Mutations at the interface of a nanobody and the microcephalin BRCT domain

A histidine on a loop just beyond a helix marks the site considered here, on a BRCT domain of human microcephalin. The rest of the site comprises leucine-rich helical surfaces and nearby loops, including the N-terminal stretch. The binder is a 120-residue nanobody. All structures and outcomes described are computed, and none has been confirmed by experiment.

Target sequence: YRGTLFADQPAMFVSPASSPPVAKLCELVHLCGGRVSQVPRQASIVIGPYSGKKKATVKYLSEKWVLDSITQHKVCAPENYLL

Starting nanobody: QVQLVESGGGMVQPGGSLRLSCAASGFGKNTLAMSWVRRAPGKGPEWVSSIFPLIDYTLYADSVKGRFTISRDNAKNTLYLQMNSLKPEDTALYYCAKTSLTPSGLRLDWGQGTQVTVSS

In silico complex, binder last:
């Protein structure tokens, strides 16, 4: 079964260069009720290193945002995790 | 029912080492994270380290990186914190915490804590 921690969050794209590795981090996002986009164009949140052109409408966050939100049982403020 | 019991605290001189243990009942595949949190005298809780067993990933606070190592032994249902190069600033009550996924959401359980005192 899945949690609902990230259920109200928009779709996320997880960088292939993420640490933890992308497949593992996506698993945690799914288990906690989040949605993972396979492509960045359909995501409002990008997790991990991103070398492409950044969009003003998208939040680019550290992997720590996901991990800390899990350990703290709340969606942490994205402003503290901007890359 | 989850019970977390910490042990291994004590008094040690600066530069010394201690290994903390957290015996946990109720380990299972629903454990998302286990963490060490410390509370220094007169201060609020400070996160120290976490392990995410399903993804085999560890995290450390900057203040302890390179000195502390979190690990676990699944056969013994035990979480460890190896603390090396201890400093007076590490003096605190150290708590073990478990983050679990349940049908009703995430659950956080805490132990009673074990005291670490680093003093000349």
């Amino acid at each position: 079964y899945r949690g609902t921690l990230f259920a109200d969050q928009p779709a996320m794209f997880v960088s292939p260069a993420s640490s933890p590795p992308v497949a593992k981090l996506c698993e945690l996002v799914h288990l906690c009720g989040g949605r993972v986009s396979q492509v960045p164009r359909q995501a409002s949140i990008v997790i991990g290193p991103y070398s492409g052109k950044k969009k003003a409408t998208v939040k680019y966050l550290s992997e720590k945002w996901v991990l800390d939100s899990i350990t703290q049982h709340k969606v942490c403020a994205p402003e503290n995790y901007l890359l | 029912q989850v019970q977390l019991v910490e042990s291994g605290g004590g008094m040690v001189q600066p530069g010394g080492s201690l290994r903390l243990s957290c015996a946990a009942s109720g380990f299972g595949k629903n454990t998302l994270a286990m963490s060490w949190v410390r509370r220094a005298p007169g201060k609020g809780p400070e996160w120290v380290s976490s392990i995410f067993p399903l993804i085999d990933y560890t995290l450390y606070a900057d203040s302890v990186k390179g000195r502390f190592t979190i690990s676990r032994d699944n056969a013994k249902n035990t979480l460890y914190l190896q603390m090396n190069s201890l400093k007076p600033e590490d003096t605190a009550l150290y708590y073990c915490a478990k983050t679990s996924l349940t049908p009703s959401g995430l659950r956080l359980d805490w132990g009673q804590g074990t005291q670490v005192t680093v003093s000349s």

Residues are numbered sequentially along each chain, without an antibody numbering scheme. Each mutant is made from the current lead, the best design up to that point, beginning with the starting nanobody.

I55V shortens a CDR2 isoleucine that rests on target Pro20, Lys24 and Leu28 and hydrogen-bonds to Lys24 through its backbone. The predicted effect on binding is unfavorable. Val55 keeps the same neighbors but loses the hydrogen bond, and binder Phe52 parts from target Leu28, suggesting that the loop sits less well in this background.

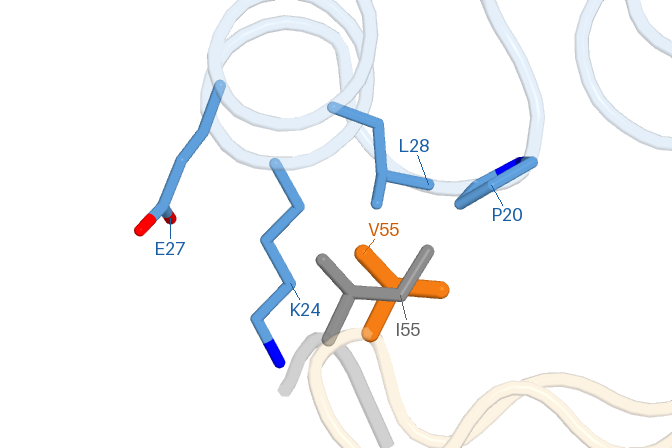
I55V is shown with the old side chain in gray, the new one in orange, and target Pro20, Lys24, Glu27 and Leu28 in blue. In every panel, a dashed line is a polar contact in that particular model; a bond that most other predictions lack is treated as absent in the text.

I55W places a large aromatic ring at the same position, against target Pro20, Lys24 and Leu28. Under this mutation, the interface is expected to become far weaker. Trp55 reaches the same residues, but binder Leu32 and Phe52 both lose target Ile70. The bulk probably shifts the nanobody on the site.

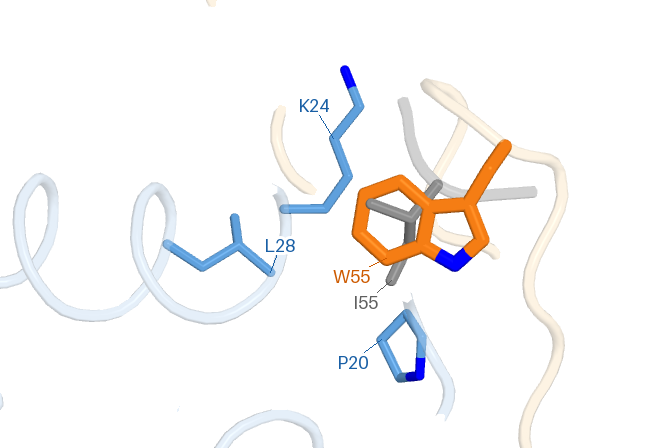
I55W is shown near target Pro20, Lys24 and Leu28, with the old binder superimposed on the new pose.

L106R gives a positive charge to a CDR3 position that touches target Leu5 and His73. This mutant is predicted to bind less tightly than the current lead. Arg106 keeps those contacts and adds hydrogen bonds to His73, so its contacts alone do not explain the decline.

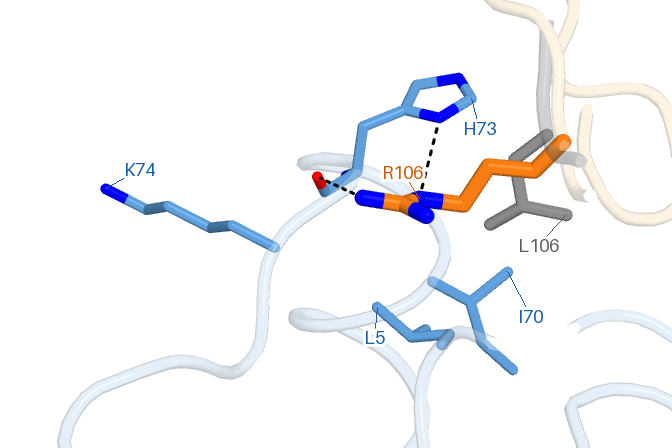
L106R is shown with target Leu5, Ile70, His73 and Lys74.

L101E replaces a CDR3 leucine that lies against target Tyr1 and Arg2, its backbone hydrogen-bonded to Tyr1. Relative to the current lead, it makes the modelled interaction far weaker. No reliable bound structure emerges, although a carboxylate would plausibly be costly where leucine covers an aromatic residue.

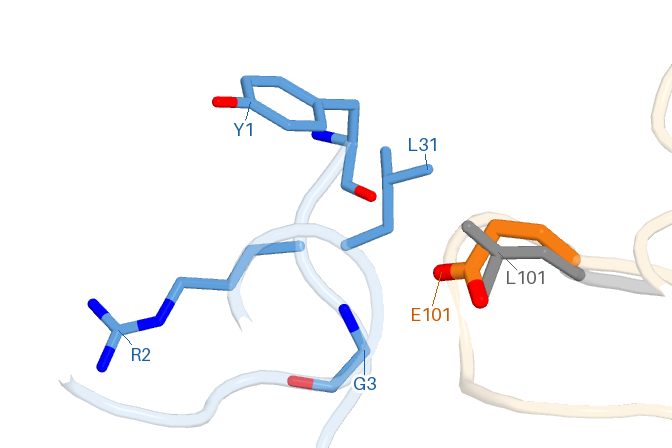
L101E is shown with target Tyr1, Arg2, Gly3 and Leu31.

Y57S and T99N are made together. Tyr57, in CDR2, hydrogen-bonds to target Ser19 and touches Pro20 and Leu67, while Thr99, in CDR3, touches target Ile70 and His73. The pair strengthens predicted binding, and both mutations are carried forward. Ser57 only grazes Pro20, whereas Asn99 lies against target Ile70 and Thr71 and hydrogen-bonds to their backbone. An amide may suit the exposed backbone at this helix end, but this mutant cannot separate the two mutations.

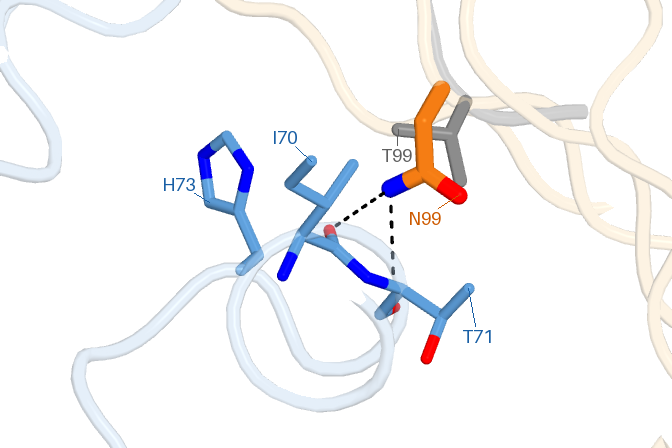
T99N is shown with target Ile70, Thr71 and His73.

L54I moves the branch point of a CDR2 side chain that only brushes target Lys24 and Leu31. The computed effect on binding is slightly favorable, and the mutation is kept. Ile54 settles against target Glu27 and Leu28, perhaps because its shape fits the helix surface a little more closely.

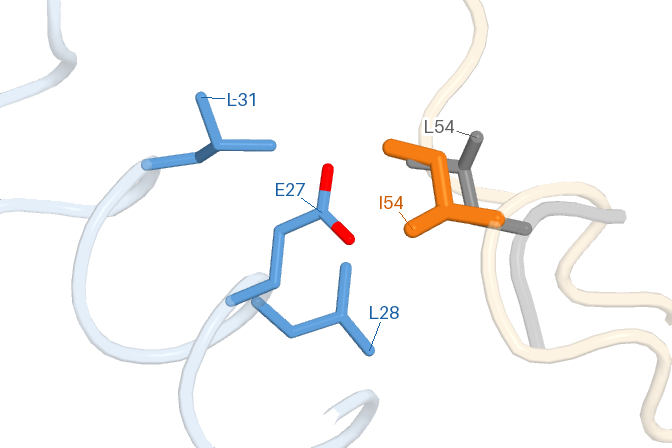
L54I is shown with target Glu27, Leu28 and Leu31.

L106E puts an acid in place of the CDR3 leucine, which now contacts target Gly3, Leu5 and Cys32. With this mutation, the interface is predicted to become stronger, and the mutant becomes the current lead. Glu106 stays against Gly3 and Leu5 and hydrogen-bonds to the backbone of target Thr4 and Leu5. Its carboxylate probably accepts bonds from backbone NH groups, which neither the leucine nor the arginine side chain can do.

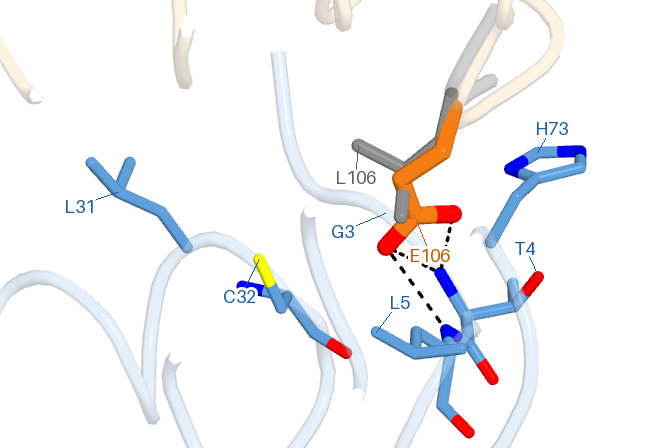
L106E is shown with target Gly3, Thr4, Leu5, Leu31, Cys32 and His73.

I55M substitutes a flexible, unbranched chain for the CDR2 isoleucine, now seated on target Pro20, Lys24, Leu28 and Leu67. In the prediction, this mutant binds slightly less tightly than the current lead, which is retained. Met55 holds the other contacts but loses Leu67. Ordering a longer side chain may carry a small cost.

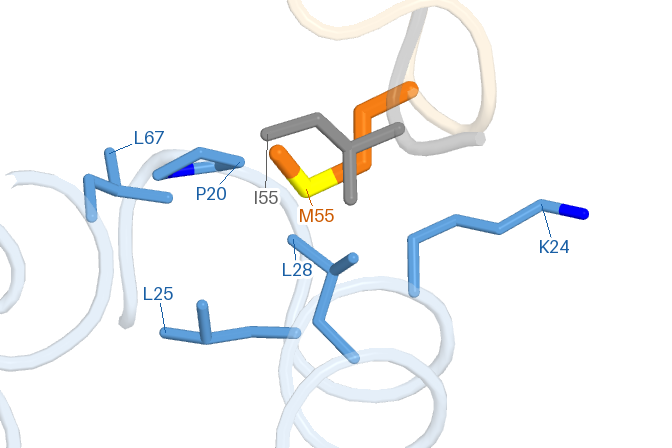
I55M is shown with target Pro20, Lys24, Leu25, Leu28 and Leu67.

N99T restores the original CDR3 threonine in place of the asparagine bonded to the backbone of target Ile70 and Thr71. Compared with the current lead, the computed interaction is weaker. Thr99 also forms these hydrogen bonds but no longer packs against Thr71, and binder Leu101 loses target Arg2. This reversion isolates a benefit of Asn99, which may owe more to fit than to hydrogen bonding alone.

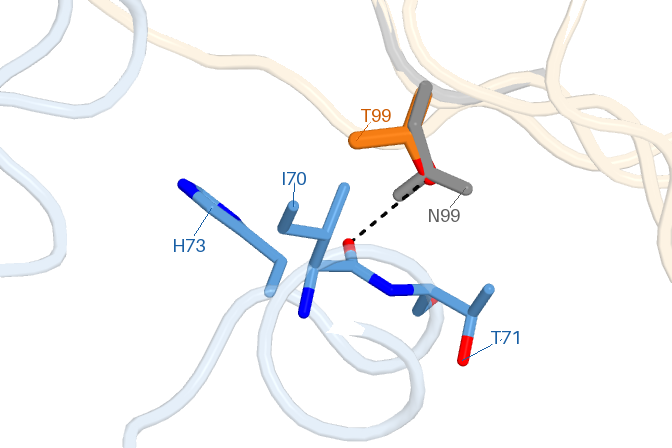
N99T is shown with target Ile70, Thr71 and His73.

F52S removes a CDR2 aromatic ring that covers target Leu67, Ile70 and Thr71. The mutation greatly weakens predicted binding, and the nanobody can no longer be placed with confidence. Serine is presumably too small and polar to cover this largely nonpolar helix face.

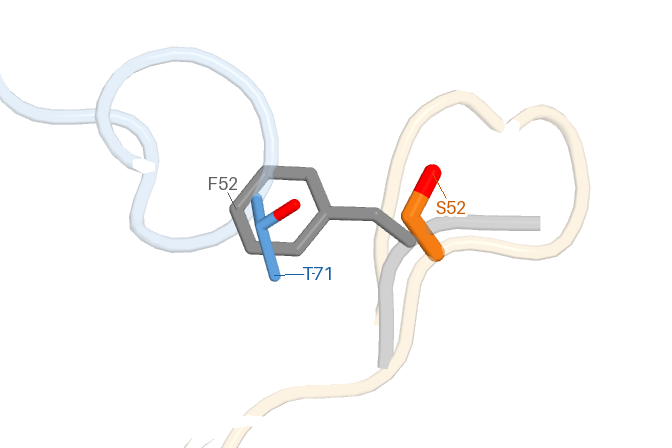
F52S is shown beside target Thr71, with the old binder superimposed on the new pose.

N99S and P103M alter CDR3 together, replacing the asparagine on target Ile70 and Thr71 and a proline resting on target Tyr1. Their predicted effect on binding is unfavorable, and neither is kept. Ser99 touches and hydrogen-bonds to Ile70 alone, while Met103 still meets Tyr1. The shorter reach of serine and the loss of proline's rigidity are both possible causes.

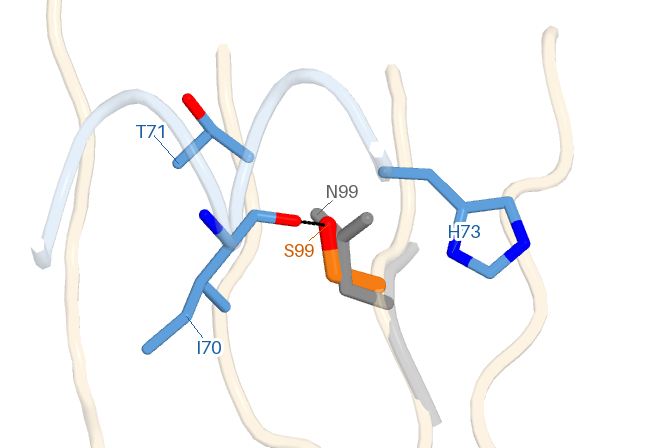
N99S is shown with target Ile70, Thr71 and His73.

L108N exchanges the CDR3 leucine lying on target His73 for a polar residue of similar size. Under this mutation, the modelled interface becomes far weaker. Asn108 still touches His73, but binder Asn99 loses its hydrogen bond to target Thr71. That small change hardly accounts for so large an effect, and the histidine ring may need a nonpolar partner here.

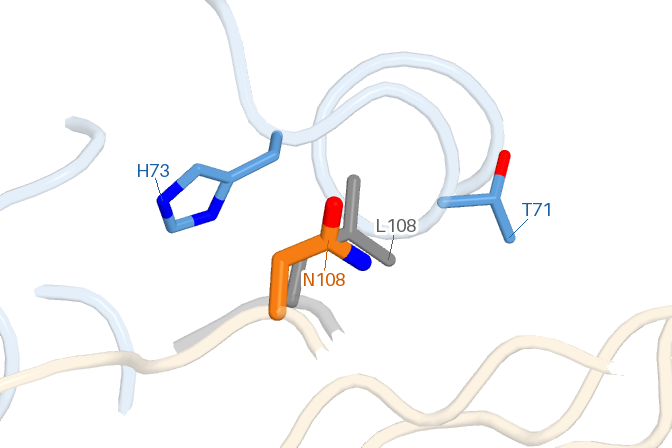
L108N is shown with target Thr71 and His73.

E106Q removes the charge from the CDR3 glutamate that touches target Gly3 and Leu5 and bonds to the backbone of Thr4 and Leu5. This mutant is expected to bind about as tightly as the current lead, which keeps Glu106. Gln106 preserves the hydrogen bonds and also touches target Cys32, suggesting that a well-placed acceptor matters more than a negative charge.

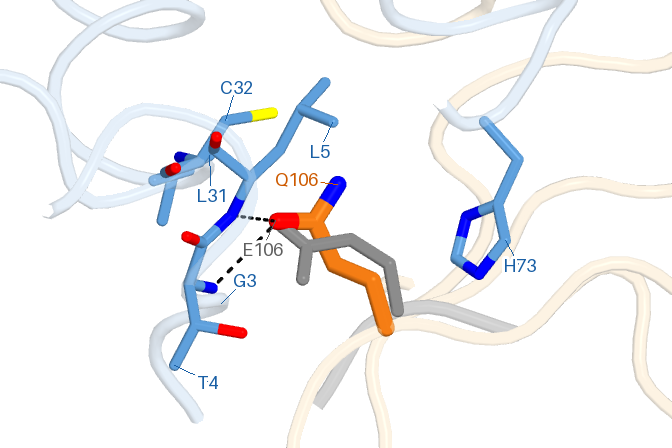
E106Q is shown with target Gly3, Thr4, Leu5, Leu31, Cys32 and His73.

I55E introduces an acid where the CDR2 isoleucine meets target Pro20, Lys24, Leu28 and Leu67. Relative to the current lead, it makes the predicted interaction far weaker. The bound arrangement is too uncertain to assign contacts. Despite the nearby lysine, this patch is probably too hydrophobic for a carboxylate.

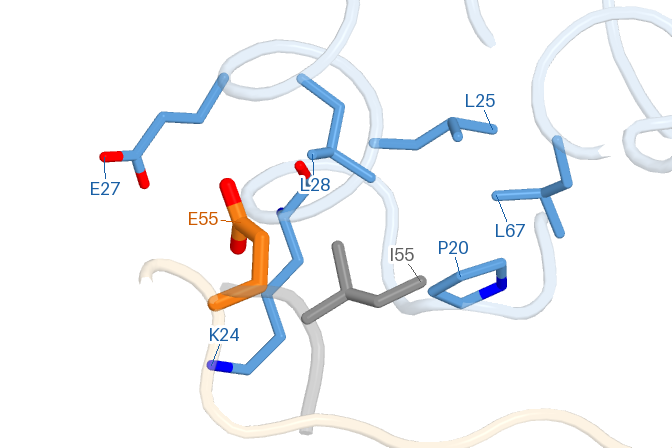
I55E is shown with target Pro20, Lys24, Leu25, Glu27, Leu28 and Leu67.

I55V again trims the isoleucine on target Pro20, Lys24, Leu28 and Leu67, this time in a binder carrying L54I, Y57S, T99N and L106E. Here it strengthens predicted binding and is kept. Val55 touches Pro20, Lys24 and Leu28, and neighboring binder Ile54 gains contact with Leu28. However, binder Phe52 loses target Ile70 and binder Asn99 loses its bond to target Thr71, so the contacts do not fully explain the gain. The changes at binder positions 54 and 57 may have let CDR2 settle around a smaller residue, which would account for the opposite result in the starting nanobody.

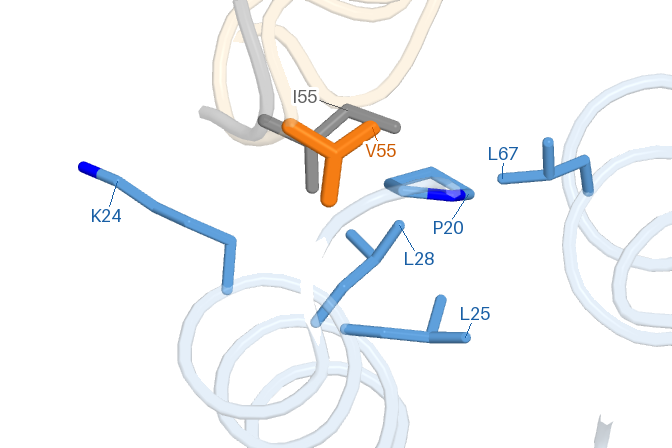
I55V is shown with target Pro20, Lys24, Leu25, Leu28 and Leu67.

The best design overall carries L54I, I55V, Y57S, T99N and L106E. It is predicted to bind far better than the starting nanobody, and its interface is modelled with confidence.

Final nanobody: QVQLVESGGGMVQPGGSLRLSCAASGFGKNTLAMSWVRRAPGKGPEWVSSIFPIVDSTLYADSVKGRFTISRDNAKNTLYLQMNSLKPEDTALYYCAKNSLTPSGERLDWGQGTQVTVSS

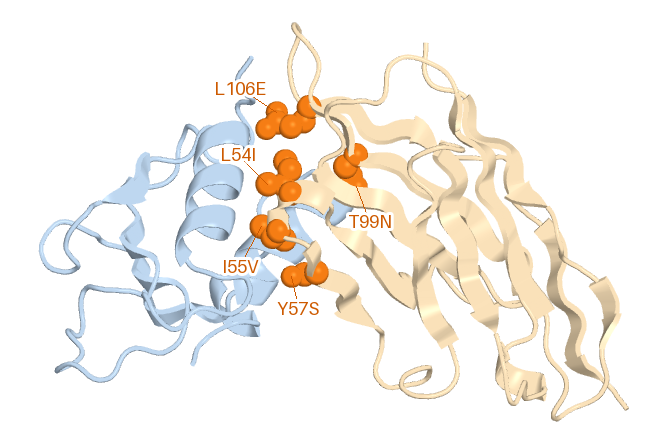
The final complex is shown with the target in pale blue, the binder in pale orange, and the side chains that differ from the start as orange spheres.

Against this target, the predictions favor nonpolar cover for the helices, combined with polar side chains that reach exposed backbone. In CDR2, this means the ring of Phe52 on target Leu67 and Thr71, a slight preference for Ile54 on target Leu28, and a compact, branched hydrophobic residue at position 55 against target Pro20, Lys24 and Leu28. The choice there between valine and isoleucine depends on the rest of the binder. Tyr57 appears dispensable, although its replacement is never tested alone.

In CDR3, the predictions favor Leu101 on target Tyr1 and Arg2, Leu108 on target His73, Asn99 at the helix end formed by target Ile70 and Thr71, and glutamate or glutamine at position 106 to bond with the backbone of target Thr4 and Leu5. They disfavor serine at binder position 52, tryptophan at 55, glutamate at 55 or 101, threonine in place of Asn99, arginine at 106 and asparagine at 108.